The target, BTB domain containing 19 from jawed vertebrates, possibly a single domain of it: QAAVTYGQADLQQHCLAFIESCTAVRTRGFHELSDTVLARVLRSDRLAVDELDLVQAVREWAHVSSAVLGRPVPEVAALPVRELRLPLLAPSELATLESHNQRDLLIPVESIAAAWRSHALRRGSGVPPQLCRPRRGTRPRDHHRHLDPHAK

The starting design, a minibinder of 78 residues: HFSEEEKIEATAAFVLLGFEALMLMEAYREKLKNSEVAKNIAKTLANMEKKGAENFSEEEVVSIFKEIFSALREDIAN

The two are predicted to dock like this:
């Protein structure tokens, strides 16, 4: 029992470390993940992928999953989309995302609105703190200085 | 006989779907504690992570895992 538990935990850690590389999110195998496991992966601060690229990866995953399961994109994507850190996107990127979102409704309007409020108020209040935290792969943007709790 | 790119794709699919299986087995540990399929998956993943999925296409890996998930879910139900 202890050996089985140890082996599985260690193996999970090795698999997650591989997934945290940017290579895995671009593979066809990525599209076969369940919404629950994808959400688990997206909680990681260690993903070596910028948030704009993660939005695109989740969109692709959602369209594949929608086609396979016969369910609408917003329905299949509901769980992983909550883990996307939209406040990290620059205002121009968020505007582009909002325009694209009109086609597939991937992201709930309230999540986009919360990101806009974060920009308008120039701070991270109003969203979970996890969504304001950069990842290993997050490219810097000017407004990130406003998300830092030591800034104003 | 596969290119380096095809080997990378197959390995990535194997690791991703292996992680999916491990997470499922974690969630249902009590129901799967005696599952032959679960024991074989953990052993296979450990071996193949080290060696890669050398002789499988990505499509074959996906197909194999769909069968594995079906068997795991049957064991969970029983």
């Amino acid at each position: 029992q202890a050996a089985v538990t140890y082996g599985q935990a260690d193996l999970q850690q090795h698999c997650l470390a591989f997934i945290e590389s940017c290579t895995a999110v671009r593979t066809r195998g990525f599209h076969e993940l369940s919404d629950t496991v994808l959400a688990r992966v997206l909680r990681s601060d260690r993903l070596a992928v910028d948030e704009l690229d993660l939005v695109q990866a989740v969109r692709e995953w959602a369209h594949v999953s929608s086609a396979v399961l016969g369910r609408p994109v917003p329905e299949v994507a509901a769980l992983p989309v909550r883990e996307l850190r939209l406040p990290l996107l620059a205002p121009s990127e968020l505007a582009t995302l909002e325009s694209h979102n009109q086609r597939d409704l991937l992201i709930p309007v309230e999540s986009i609105a919360a990101a806009w409020r974060s920009h308008a108020l120039r701070r991270g209040s109003g969203v979970p703190p996890q969504l304001c935290r950069p990842r290993r792969g997050t490219r810097p943007r000017d407004h990130h200085r406003h998300l830092d709790p030591h800034a104003k | 006989h596969f290119s380096e790119e095809e080997k990378i794709e197959a390995t990535a699919a194997f690791v991703l779907l292996g992680f999916e299986a491990l997470m499922l087995m974690e969630a249902y540990r009590e129901k799967l504690k005696n599952s032959e399929v679960a024991k074989n998956i953990a052993k296979t993943l450990a071996n193949m992570e080290k060696k890669g999925a050398e002789n499988f296409s990505e499509e074959e890996v996906v197909s194999i895992f769909k069968e594995i998930f079906s068997a795991l879910r049957e064991d969970i139900a029983n």

The site was a largely helical surface whose hydrophobic centre included target L11, F18, I19, F30, L33 and V37, with R28, E32 and S34 offering charged and polar contacts. The binder covered it mainly with helix 1, supported by helices 2 and 3. All structures and effects described here were predicted, and none was measured. Each candidate was made from the running best and compared with it, beginning with the starting design.

The first candidate combined L to E at position 17, E to Q at position 59 and V to S at position 62. Binder L17 in helix 1 and V62 in helix 3 had rested against target E32, while E59 formed a salt bridge with target R28. The candidate ranked worse. It had no reliable pose; charge repulsion and a lost salt bridge were both plausible causes.

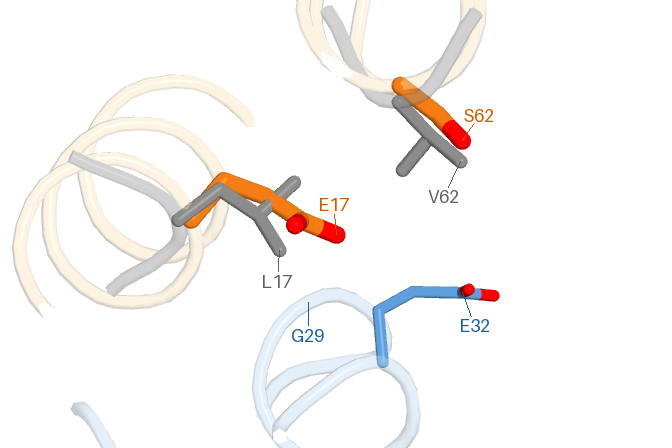
Positions 17 (L to E) and 62 (V to S) overlaid on the earlier pose, with old side chains gray, new ones orange, and target G29 and E32 blue. Dashes in these pictures mark polar contacts in a single prediction; the text goes by what most predictions agree on, which may be fewer bonds.

Next came L to P at position 16, where the helix 1 leucine had nestled among target I19, A24, G29, F30 and L33. The predicted effect was strongly negative, and the binder could not be placed with confidence. Proline probably both disturbed the helix and left this hydrophobic pocket underfilled.

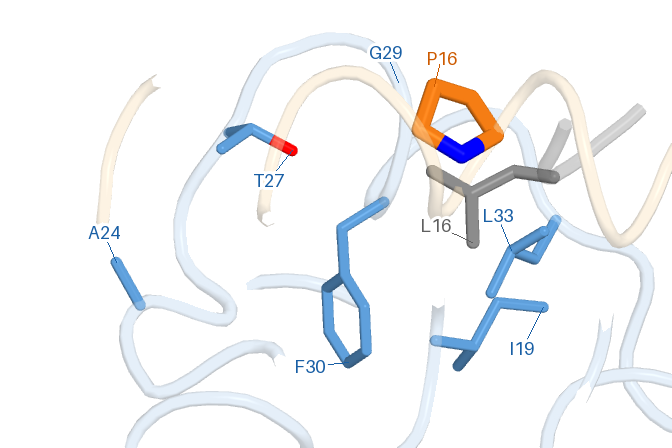
L to P at position 16, among target I19, A24, F30 and L33.

The substitution E to R at position 26 reversed the charge of a helix 1 residue that had only grazed target Q12. Computed binding went down. No dependable pose emerged, and so faint an original contact did not explain the loss.

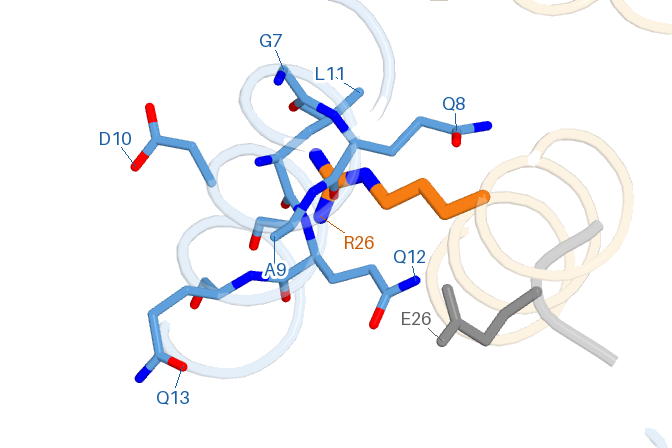
E to R at position 26, overlaid on the earlier pose near target Q8, L11 and Q12.

Another candidate joined E to R at position 26 with L to K at position 22 and E to L at position 58. Binder L22 had lain against target L11 and Q12. E58, in helix 3, had made a salt bridge to target R28 and hydrogen bonds to the backbone of R28 and G29. This combination ranked far lower, with its placement uncertain. A charge beside target L11 may have been costly, though the individual effects could not be separated.

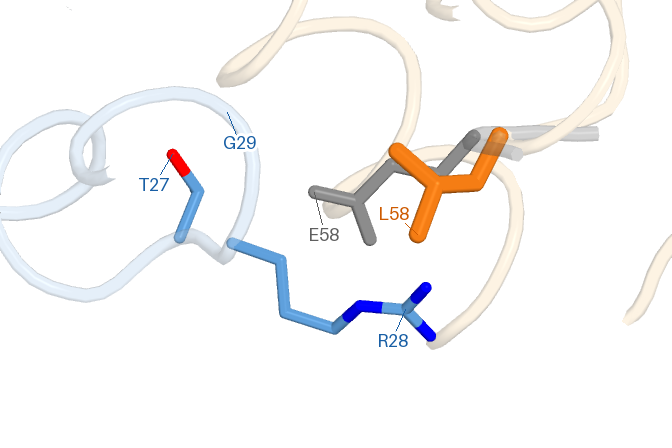
E to L at position 58, overlaid on the earlier pose beside target T27, R28 and G29.

With L to Y at position 17, an aromatic ring replaced the leucine next to target E32. The ranking was essentially unchanged, and leucine was retained. Tyrosine kept the E32 contact, suggesting room for another large, uncharged residue. Elsewhere, binder E9 took over from E58 in hydrogen bonding to the backbone of target R28.

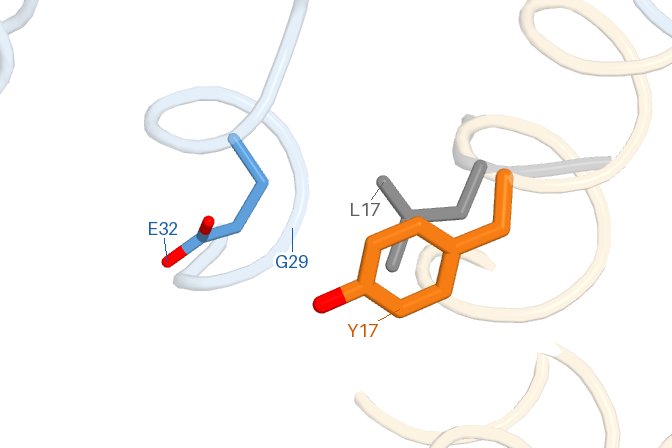
L to Y at position 17, beside target G29 and E32.

The same leucine, in contact with target E32, was then changed on its own by L to E at position 17. The predicted effect was negative. Although no trustworthy pose was available, repulsion between neighbouring carboxylates was a likely reason, and may also have affected the first candidate.

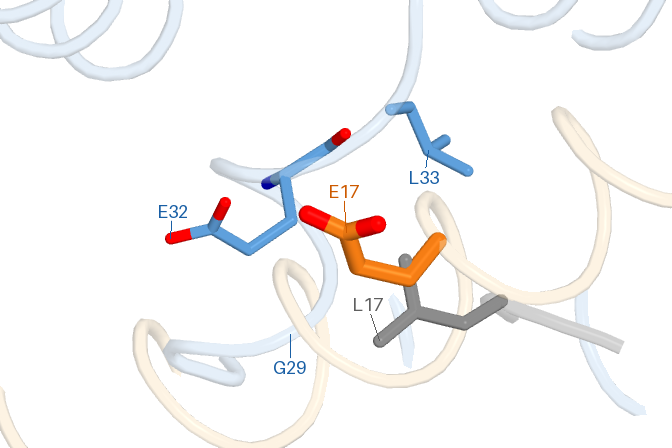
L to E at position 17, overlaid on the earlier pose near target E32 and L33.

The substitution E to Y at position 20 replaced a helix 1 glutamate that had hydrogen bonded to both the backbone and side chain of target S34 and touched V37. Computed binding went down sharply, leaving no well-defined pose. A bulky phenol presumably could not reproduce the carboxylate's two bonds to this loop.

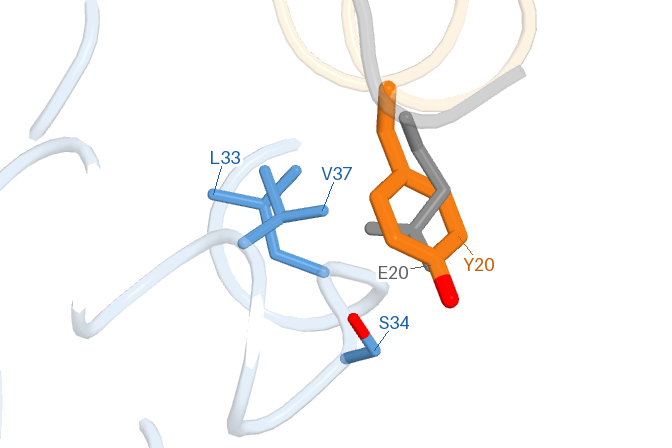
E to Y at position 20, overlaid on the earlier pose by target L33, S34 and V37.

Three helix 1 substitutions followed together: L to N at position 16, F to Y at position 19 and L to Y at position 22. Binder L16 had occupied the pocket by target F30, and L22 had met target L11 and Q12. Binder F19 had spanned target Q12, C15, L16, I19, V37 and V41. The candidate ranked lower. Its pose was uncertain, but polar groups probably suited this hydrophobic surface poorly.

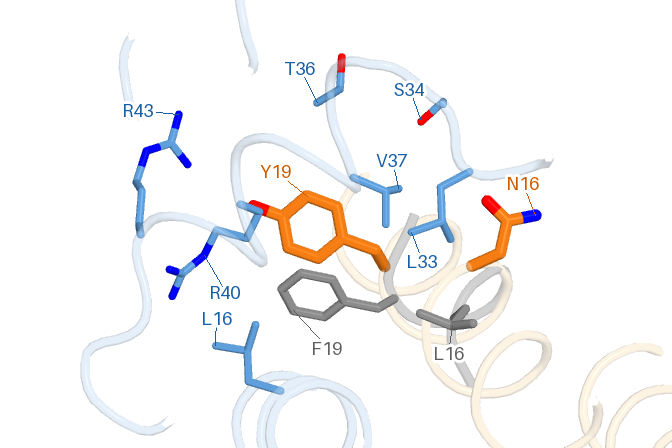
F to Y at position 19 and L to N at position 16, with target L16, L33, V37 and R40.

In helix 2, A to V at position 42 enlarged a residue that had scarcely reached target Q8 and L11. The predicted effect was strongly positive, and this candidate became the running best. Valine packed against both target residues, its two extra carbons apparently filling a gap. The hydrogen bond to the backbone of target R28 also passed from binder E58 to E9.

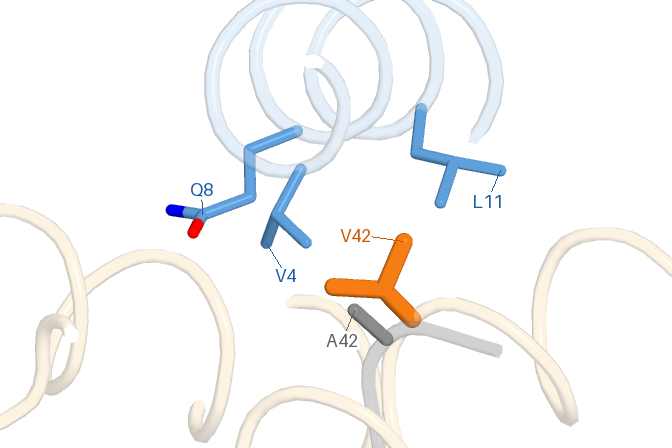
A to V at position 42, facing target V4, Q8 and L11.

On that background, K to N at position 66 altered a helix 3 residue with no persistent target contact. The candidate ranked far worse. Asparagine made no lasting contact either, so the interface offered no explanation; its lower helix propensity or the loss of a positive charge might have mattered.

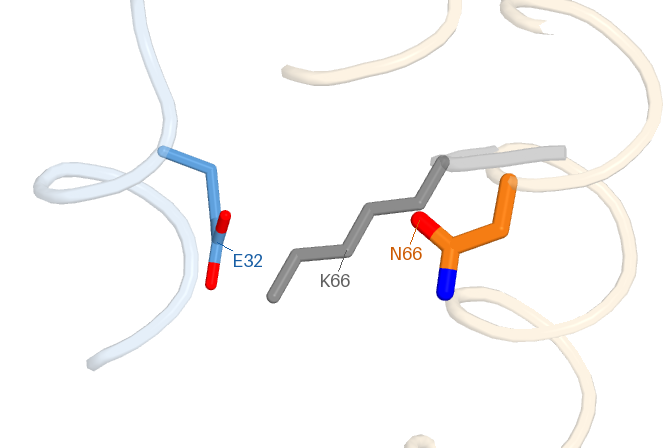
K to N at position 66, shown with target E32.

The next substitution was V to Y at position 15, where the helix 1 valine had touched target C15, F18 and I19. Computed binding went up, and Y15 joined V42 in the running best. Tyrosine lay against target C15 and F18, perhaps covering them more broadly with its ring. Contacts also shifted elsewhere: binder E58 and V62 engaged target R28, while E9 lost its hydrogen bond there and, along with A12, its packing against target T27.

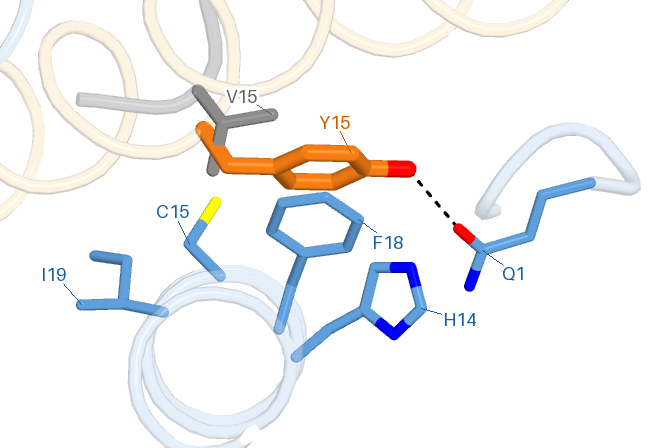
V to Y at position 15, beside target H14, C15, F18 and I19.

A further candidate carried L to F at position 16, whose leucine then contacted target I19, G29, F30 and L33. The predicted effect was neutral, so leucine stayed. Phenylalanine met the same four residues, implying that the pocket accepted a larger hydrophobic group without rewarding it.

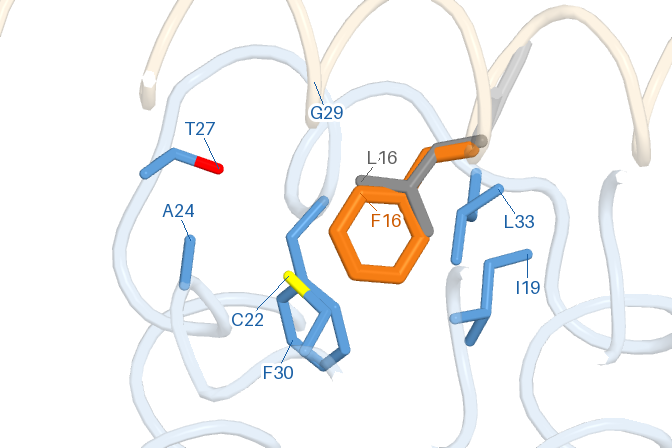
L to F at position 16, among target I19, G29, F30 and L33.

With E to L at position 20, a hydrocarbon side chain replaced the glutamate that bonded to target S34 and leaned on V37. This candidate ranked much lower and lacked a convincing pose. As with tyrosine, nonpolar bulk seemed unable to compensate for the glutamate's hydrogen bonds.

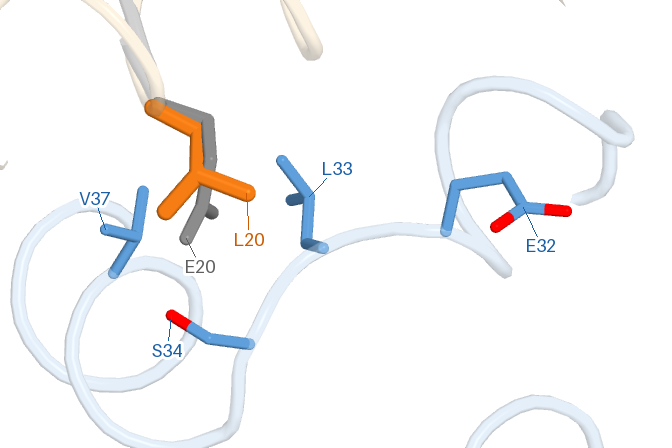
E to L at position 20, overlaid on the earlier pose near target S34 and V37.

One candidate combined F to V at position 19, E to T at position 20 and E to Y at position 58. Binder F19 had reached across the hydrophobic centre, including target I19, V37 and V41; E20 had bonded to target S34, and E58 to the backbone of target R28. Computed binding went down steeply, and the pose became unreliable. The shorter residues at 19 and 20 probably fell short of their partners, although no single substitution could be blamed.

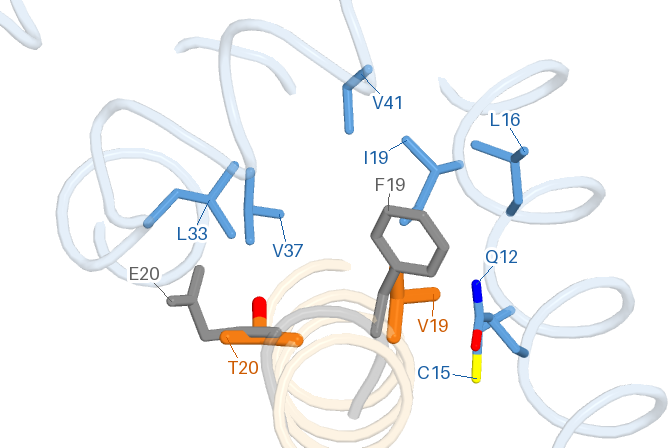
F to V at position 19 and E to T at position 20, overlaid on the earlier pose with target I19, L33 and V37.

Then came A to G at position 12, A to L at position 13 and L to I at position 45. In helix 1, A12 had brushed target F18, C22 and A24, and A13 had brushed target G29; L45 in helix 2 had rested on target L11. The candidate ranked higher, and all three substitutions entered the running best. G12 lightly touched target F18 and T27, L13 grazed target G29 and E32, and I45 kept the L11 contact. Binder E9 now packed against target T27 and R28, taking over the backbone hydrogen bond from E58. A subtle reseating of helix 1 may have helped, but the credit belonged to the set.

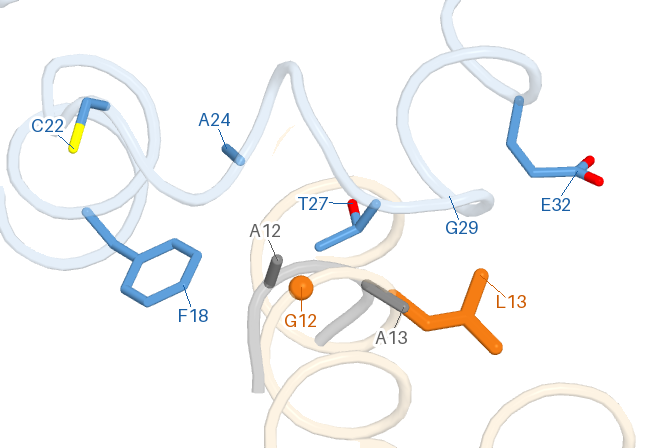
A to G at position 12 and A to L at position 13, near target F18, T27, G29 and E32.

The substitution T to M at position 11 lengthened a helix 1 side chain lying against target F18. Computed binding stayed about level, and threonine was kept. Methionine touched the same ring, so its extra length apparently added little.

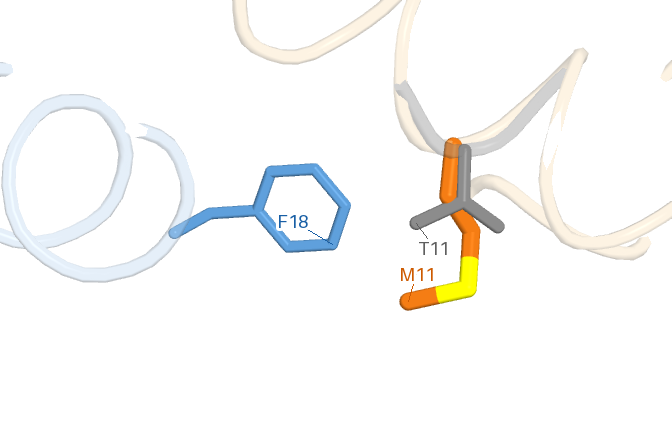
T to M at position 11, beside target F18.

The best design overall ranked far better than the start and carried G12, L13, Y15, V42 and I45: HFSEEEKIEATGLFYLLGFEALMLMEAYREKLKNSEVAKNIVKTIANMEKKGAENFSEEEVVSIFKEIFSALREDIAN

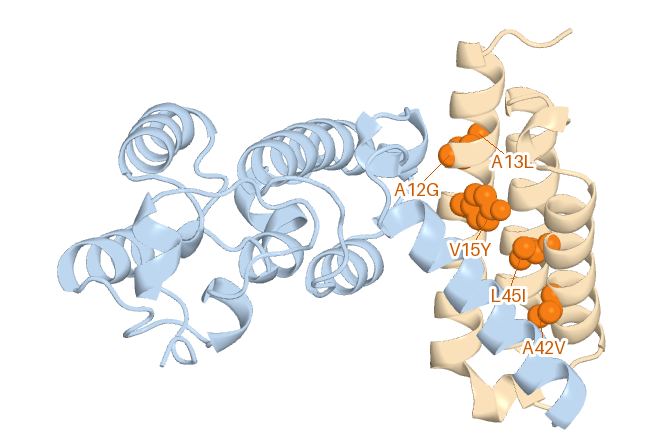
The final complex, with the target pale blue, the binder pale orange and side chains differing from the start as orange spheres.

For this target, the predictions favored a hydrophobic helix face with polar anchors at its edges. Binder position 16 suited leucine or phenylalanine in the pocket by target F30, while F19 and L22 covered the adjoining surface, though those two were changed only in combinations. Tyrosine was preferred to valine at position 15, against target F18. On helix 2, valine was much preferred to alanine at position 42, near target Q8, and an aliphatic residue at 45 covered target L11.

At the edges, the predictions favored glutamate at binder position 20 for hydrogen bonding to target S34, and a large, uncharged residue at 17 beside target E32. Binder E9 and E58 supplied acidic partners for target R28 in the final model. The predictions argued against proline at 16, a negative charge at 17, tyrosine or leucine at 20 and, less directly, polar groups in the hydrophobic centre. They also disfavored arginine at 26 and asparagine at 66, positions that mattered despite having little or no contact with the target.